User: The target is a DUF2785 domain-containing protein from Psychrobacillus, possibly just one domain of it. Its site is mostly helical, with many acidic side chains and several aromatic ones. The binder is a 65-residue minibinder.

Target: MQLKTILREWQNEKGDLDNLEEVIKEMLINIGSVDEELRDSLIYSTFYQLIENNKLSNSLMVKILDVCLSEEYLFKGIGEQDTDTVFTRSFSSLVIALIVEKDKTKEFLDKQQLEEVYKKTTTYLQSEKDVRGYVEGKGWAHSIAHGADLFESIISHPSNDILHAEEWLNVIKACIWRDTVLQDDEDERLIFAVEAMIEKGLPEEMLVEWVHNFESLLEAKLKEQNRIVFYKYRSNVMNFLKSLYFRLTYLDQNIHTQHQIKKTLKNLHEAMYKRE

Starting binder: VEPFPNVNFRVMTASQFFHFLKQLRREFERLGHDGEEGERELRRLVREAYRMWQQAQREAEEEEE

The predicted pose of the binder on its target:
Amino acid sequence: MQLKTILREWQNEKGDLDNLEEVIKEMLINIGSVDEELRDSLIYSTFYQLIENNKLSNSLMVKILDVCLSEEYLFKGIGEQDTDTVFTRSFSSLVIALIVEKDKTKEFLDKQQLEEVYKKTTTYLQSEKDVRGYVEGKGWAHSIAHGADLFESIISHPSNDILHAEEWLNVIKACIWRDTVLQDDEDERLIFAVEAMIEKGLPEEMLVEWVHNFESLLEAKLKEQNRIVFYKYRSNVMNFLKSLYFRLTYLDQNIHTQHQIKKTLKNLHEAMYKRE
Amino acid sequence: VEPFPNVNFRVMTASQFFHFLKQLRREFERLGHDGEEGERELRRLVREAYRMWQQAQREAEEEEE
Repeated sequence: MQLKTILREWQNEKGDLDNLEEVIKEMLINIGSVDEELRDSLIYSTFYQLIENNKLSNSLMVKILDVCLSEEYLFKGIGEQDTDTVFTRSFSSLVIALIVEKDKTKEFLDKQQLEEVYKKTTTYLQSEKDVRGYVEGKGWAHSIAHGADLFESIISHPSNDILHAEEWLNVIKACIWRDTVLQDDEDERLIFAVEAMIEKGLPEEMLVEWVHNFESLLEAKLKEQNRIVFYKYRSNVMNFLKSLYFRLTYLDQNIHTQHQIKKTLKNLHEAMYKRE
Repeated sequence: VEPFPNVNFRVMTASQFFHFLKQLRREFERLGHDGEEGERELRRLVREAYRMWQQAQREAEEEEE
């Protein structure tokens, strides 16, 4: 019986998953399918429902996690651009996020497993080069947005300590400090991770300084005398800071960071448009 | 806890929907709904949101064809 038929029938309550482990295996094999219905509406949706409704044993969730963290999943074809391997990476990161979220309440992952998730997630986000959102005929890849969702889950997990905050901000920087422009709300998704840091006790002066440092980073990038590349970096930074400013105003939080963002955005504008 | 009268599920990607559910859980906990009854109500809301999101995705695909 075809996997699509099995999953459609299960979701419509017309069948059972009599061979659950074999169905999970087939879902993992097809996690990066270019068929949007299979990848998203059926496979991801079924993972979500099984995990949310406690239908998977702890040992099976650990097996799924280990597969999704592997070189053939989260890192499949890492560094490639405009290829179909992005779907495997992106949807593996979503399944990892589901398991990390469940662990907040069921506490079935040990310290070494949580450390591995943390390290592989941060490495992945610093390595991903395919930033496409929607891919015509294949649906949403959205790798940076899905990776940001996973990162937020990791930051908010009780096992992770605010003492890593500098490293976490460096990961956010790596997601936006690139020569390809983020066009599909990835900045808004990354900001949920920043909000998780704030809720965990991120010192405001650290965020203020992090924002301010983009002025010197962009000044140095401009001196490299490749204006096409410079505008890509600038676009990502300006968009992220604008989005961050308004998110902080919505939360009525971090007033000194709000002031620094306005100052930094003004300085970045005047570096290009101020008359001498 | 209110139903979802103003949520536009149609425009949500899978991960936007996942984030919506995370925020729903966090809001529920912040309001002090932490007993067996609170967990039952949260599960009901999550299942309803999920059905609505799935239906919106199917309708969007049908309109594009």

How are replacements judged?

Expert: Each trial alters the binder and is compared with the working design, the best so far. All structures and binding effects here are computed, not measured.

User: The first trial is S15→W. In binder helix 1, S15 rests against target H146 and hydrogen-bonds to D149 and R189. Can this variant out-bind the starting design?

Expert: No, it is predicted to fall far short. No reliable placement emerges, perhaps because tryptophan is too bulky here and lacks serine's hydroxyl.

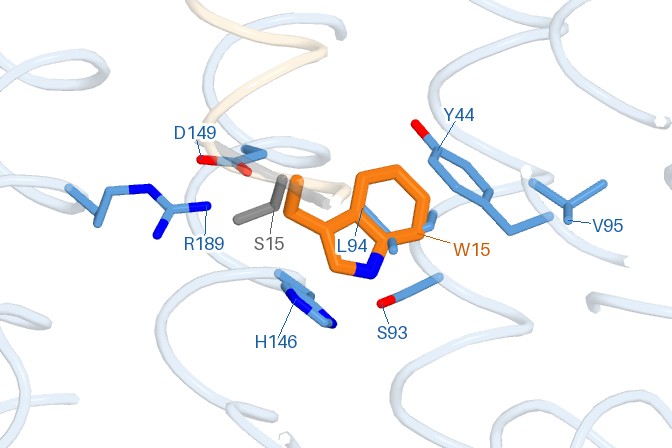
S15→W overlaid on the earlier pose, with the old side chain gray, the new one orange and target residues, including H146, D149 and R189, blue. Only one of the repeated predictions is pictured each time, with dashes for its possible hydrogen bonds; the text counts only contacts that most of the models share.

User: What happens to affinity when that same serine undergoes S15→I?

Expert: Predicted affinity falls sharply, again without a trustworthy pose. Both results suggest a tight, polar spot suited to a small hydrogen-bonding residue.

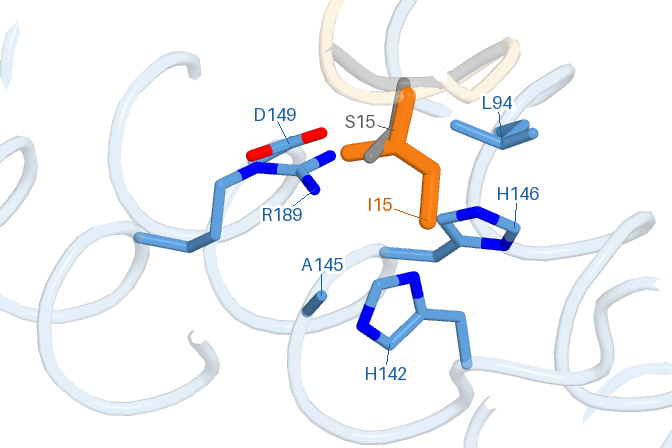
S15→I overlaid on the earlier pose, near target H146, D149 and R189.

User: Q54, in binder helix 2, hydrogen-bonds to target Q11. Describe how the Q54→K variant binds.

Expert: It is expected to bind much like the working design, so it is not kept. Lysine preserves the bond to Q11, and contacts gained and lost elsewhere may cancel out.

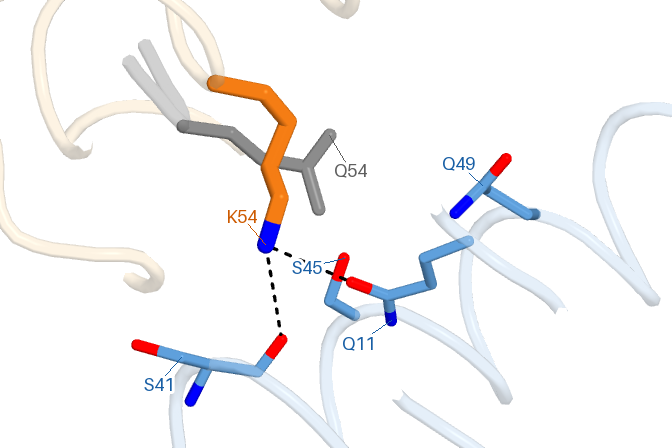
Q54→K with target Q11, S41, S45 and Q49.

User: Can Q54→M, at the same position, out-bind the working design?

Expert: No, the prediction is a tie. Methionine only grazes target Q11, suggesting that the hydrogen bond contributes little.

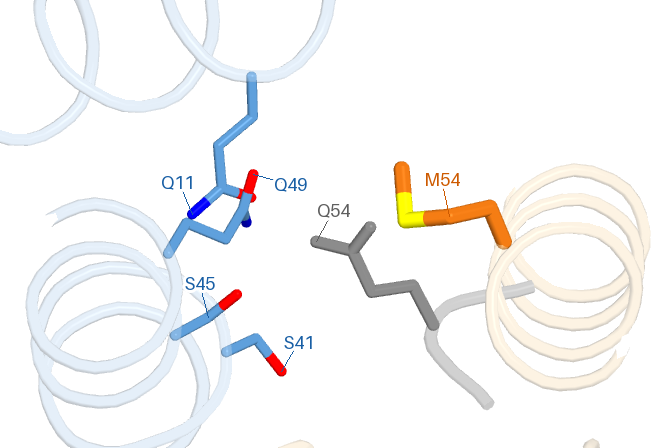
Q54→M with target Q11, S41, S45 and Q49.

User: Binder E61, in helix 2, brushes target S41. What does E61→A do to affinity?

Expert: Computed affinity holds steady. Alanine makes no lasting contact, so this position is probably peripheral.

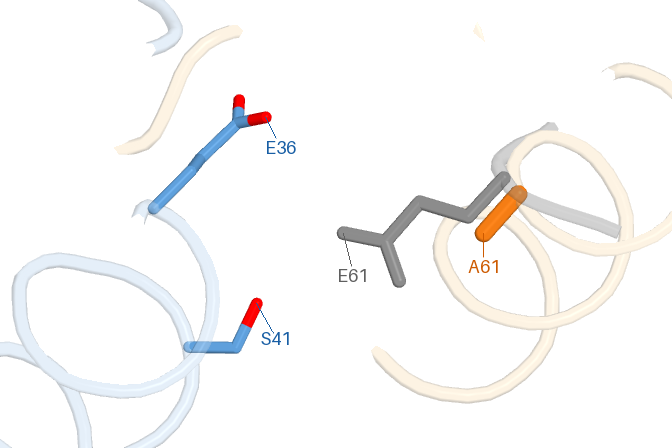
E61→A with target E36 and S41.

User: Binder Q23, in helix 1, lightly touches target E152 and F192. How does the Q23→R variant compare?

Expert: It is predicted to bind more tightly and becomes the working design. Arginine forms a salt bridge with E152 and lies against F192, so its charge and reach probably both help. The binder also shifts: its R26 pairs with target E101 and its F18 meets Y44 and S45, while its A14 leaves Y44 and its S15 loses hydrogen bonds to D149 and R189.

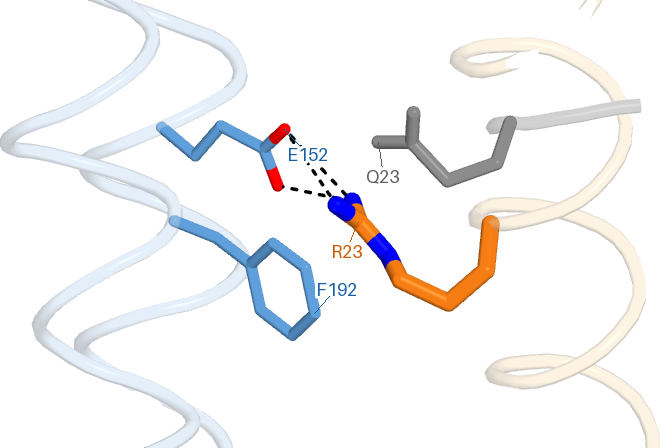
Q23→R with target E152 and F192.

User: Binder F18, in helix 1, now sits against target Y44, S45 and Y48. Can F18→I out-bind the working design?

Expert: Yes, it is predicted to, and I18 is carried forward. Isoleucine keeps contact with both tyrosines, though not S45. A compact, branched hydrophobic group may fit beside those rings better than another ring does.

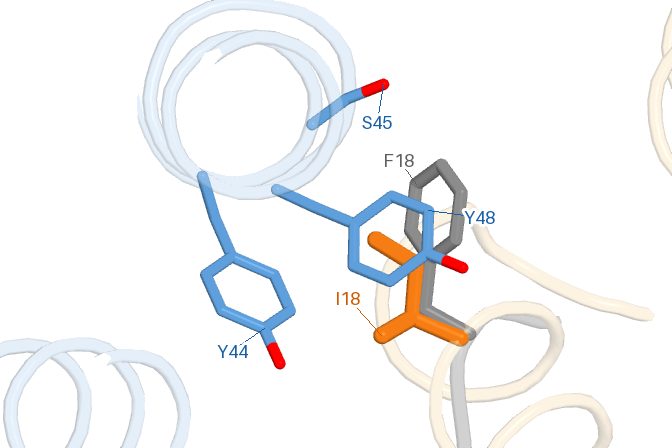
F18→I with target Y44, S45 and Y48.

User: Binder R43, in helix 2, has no consistent target partner. What happens to affinity with R43→K?

Expert: Modelled affinity stays level, and R43 remains. Lysine finds no partner either, and keeping the positive charge presumably changes little.

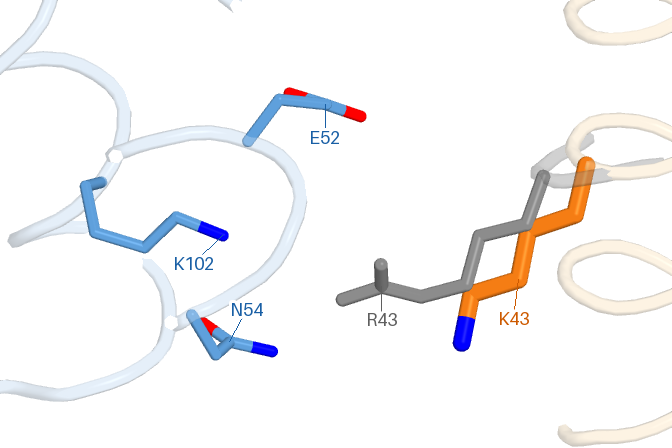
R43→K with target E52, N54 and K102.

User: Binder R23 pairs with target E152 and leans on F192. Describe how the R23→Y variant binds.

Expert: It is expected to bind far more weakly. Tyrosine holds neither partner, and neighboring binder K22 loses its links to target D149, E152 and S153. This acidic patch appears to favor a positive charge at position 23.

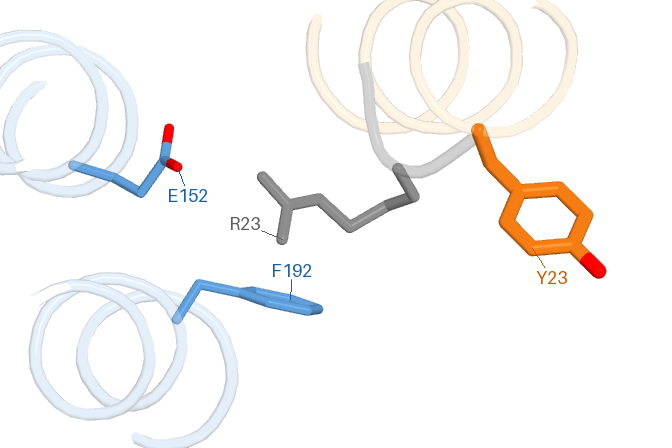
R23→Y with target E152 and F192.

User: In helix 1, binder S15 now hydrogen-bonds to target D40 and touches Y44, while binder L21 rests on Y48. Can S15→G together with L21→A beat the working design?

Expert: No, predicted binding falls far short. Glycine retains only the backbone hydrogen bond to D40, and alanine scarcely reaches Y48. Lost contacts and glycine's tendency to loosen helices could both matter, but the two replacements' effects cannot be separated.

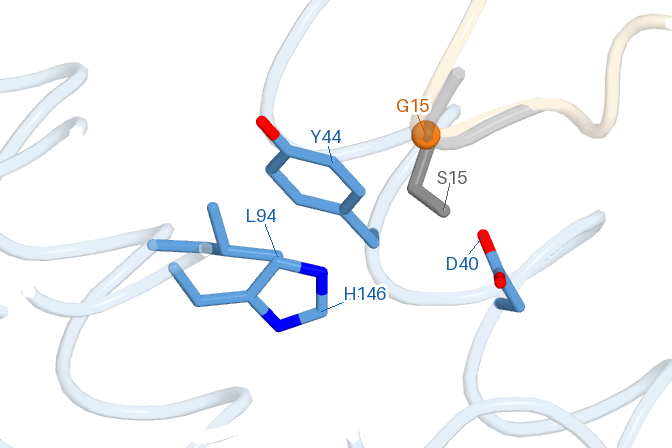
S15→G with target D40, Y44, L94 and H146.

User: Binder Q16, in helix 1, skims target W140. How does affinity respond to Q16→Y?

Expert: It is computed to hold steady, so Q16 stays. Tyrosine merely brushes target R189, apparently burying too little of its ring to help.

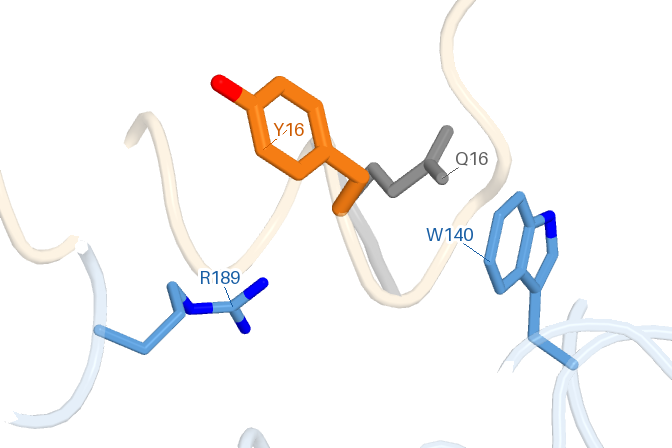
Q16→Y with target W140 and R189.

User: Binder R30, in helix 1, just reaches target E199. How does the R30→E variant bind by comparison?

Expert: More weakly, in the prediction. Glutamate puts a negative charge near E199, making repulsion a likely cause. Binder K22 also loses its bonds to target D149, E152 and S153.

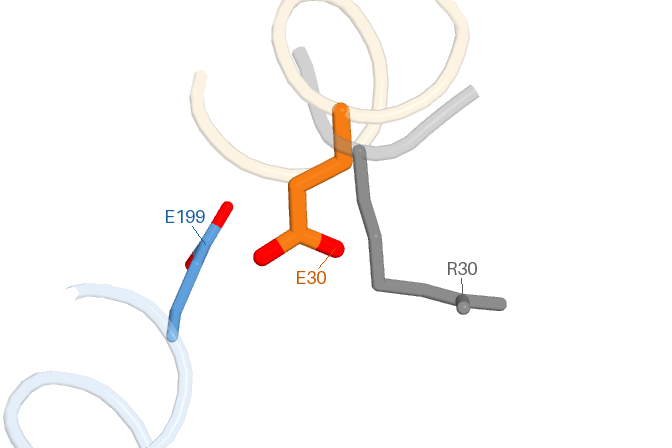
R30→E with target E199.

User: Can L21→F, replacing the binder leucine that rests on target Y48, out-bind the working design?

Expert: No, it is predicted to fall short by a wide margin. Phenylalanine hardly touches Y48, although binder K22 gains contact with target E101. Since alanine also loses most of the Y48 contact, leucine's particular shape seems to matter.

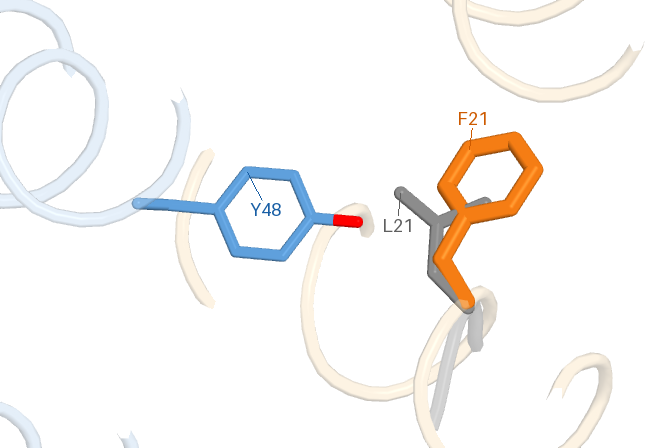
L21→F with target Y48.

User: What happens to affinity with R43→W, where the binder's arginine has no regular contact?

Expert: Predicted affinity falls. Tryptophan makes only glancing contact with target E52 and N53, which does not explain the loss.

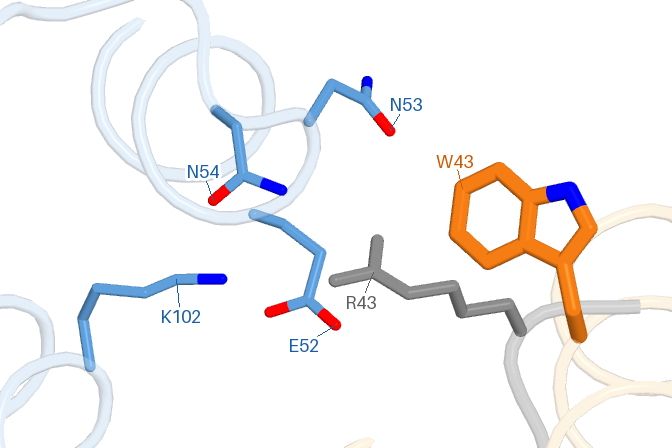
R43→W with target E52, N53, N54 and K102.

User: Binder I18 nestles against target Y44 and Y48. Describe how the I18→Y variant binds.

Expert: It is modelled as binding more weakly. Yet tyrosine touches Y44, S45 and Y48 and adds hydrogen bonds to S45 and Q49. As with phenylalanine, a ring may fit less comfortably here, and the new bonds may not repay the cost of stripping water from the hydroxyl.

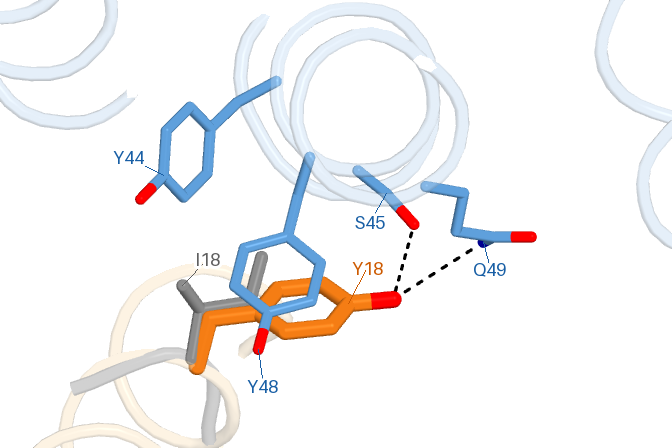
I18→Y with target Y44, S45, Y48 and Q49.

User: Binder H19, in helix 1, hydrogen-bonds to target D149 and R189 and lies against R189 and F192. Binder Q54 now has no stable contact. Can H19→L with Q54→K out-bind the working design?

Expert: Yes, the pair is predicted to, and both replacements are kept. Leucine rests on R189 without the hydrogen bonds, while lysine finds no steady partner. Leucine may stabilize the helix or be easier to bury, and lysine may suit the target's negative charge. The earlier tie for Q54→K points toward L19, but that involves a different pose, so the credit remains uncertain.

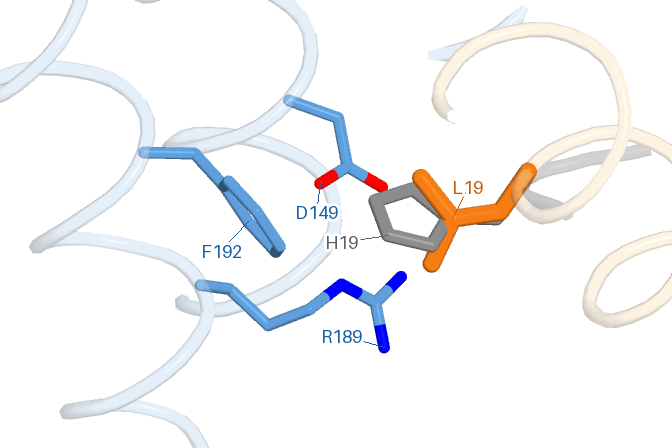
H19→L with target D149, R189 and F192.

User: Binder T13, in a loop, grazes target E36, D40 and W140. What happens to affinity with T13→P?

Expert: Expected affinity is about the same, so T13 stays. Proline settles against W140, but that contact seems to bring little net benefit.

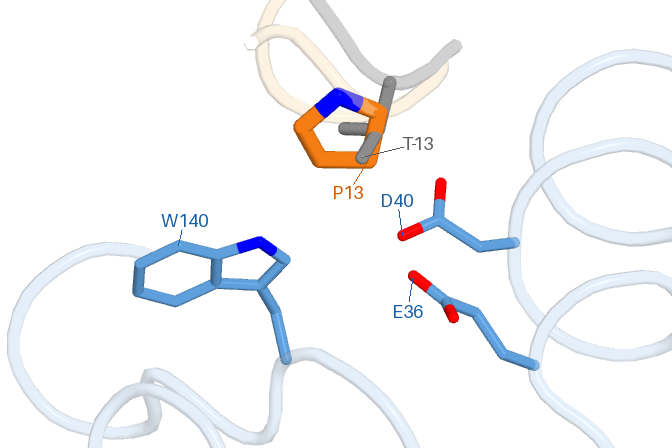
T13→P with target E36, D40 and W140.

User: Which design is best overall?

Expert: The one carrying F18→I, H19→L, Q23→R and Q54→K. It is predicted to bind far better than the starting design, and its interface is modelled with confidence.

Final binder: VEPFPNVNFRVMTASQFILFLKRLRREFERLGHDGEEGERELRRLVREAYRMWKQAQREAEEEEE

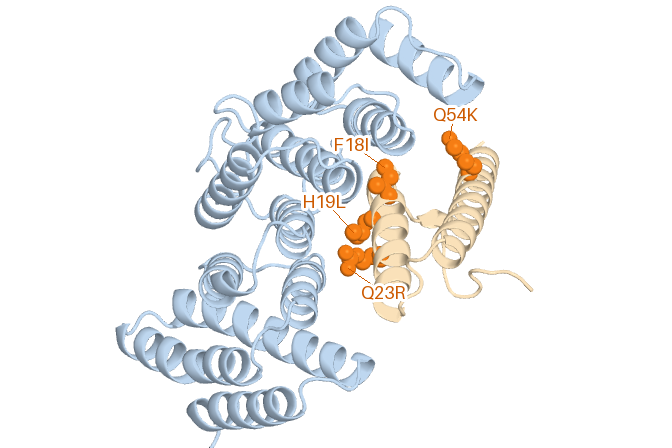
The whole final complex, with the target pale blue, the binder pale orange and side chains that differ from the start as orange spheres.

User: What does this target want from a binder?

Expert: The predictions favor an interface carried mainly by binder helix 1, with long, positive side chains facing the acidic patch. Binder K22, R23 and R26 all form salt bridges with target E152. K22 also hydrogen-bonds to target S153 and the D149 backbone, R23 lies against target F192, and R26 reaches target E101 and S156, despite the like charge of K104 nearby.

They also favor medium-sized aliphatic residues: binder I18 against target Y44 and Y48, binder L21 against Y48 and, less certainly, binder L19 against R189. Binder position 15 appears to need a small polar residue, with serine bonding to target D40. From helix 2, binder Y50 hydrogen-bonds to target Q49, though no trial tests its importance.

The predictions argue against bulky residues at binder position 15, aromatic rings at 18, 21 and 23, tryptophan at 43, a negative charge at 30, and trimming S15 and L21 together. Overall, they favor matching charge and shape over simply adding contacts.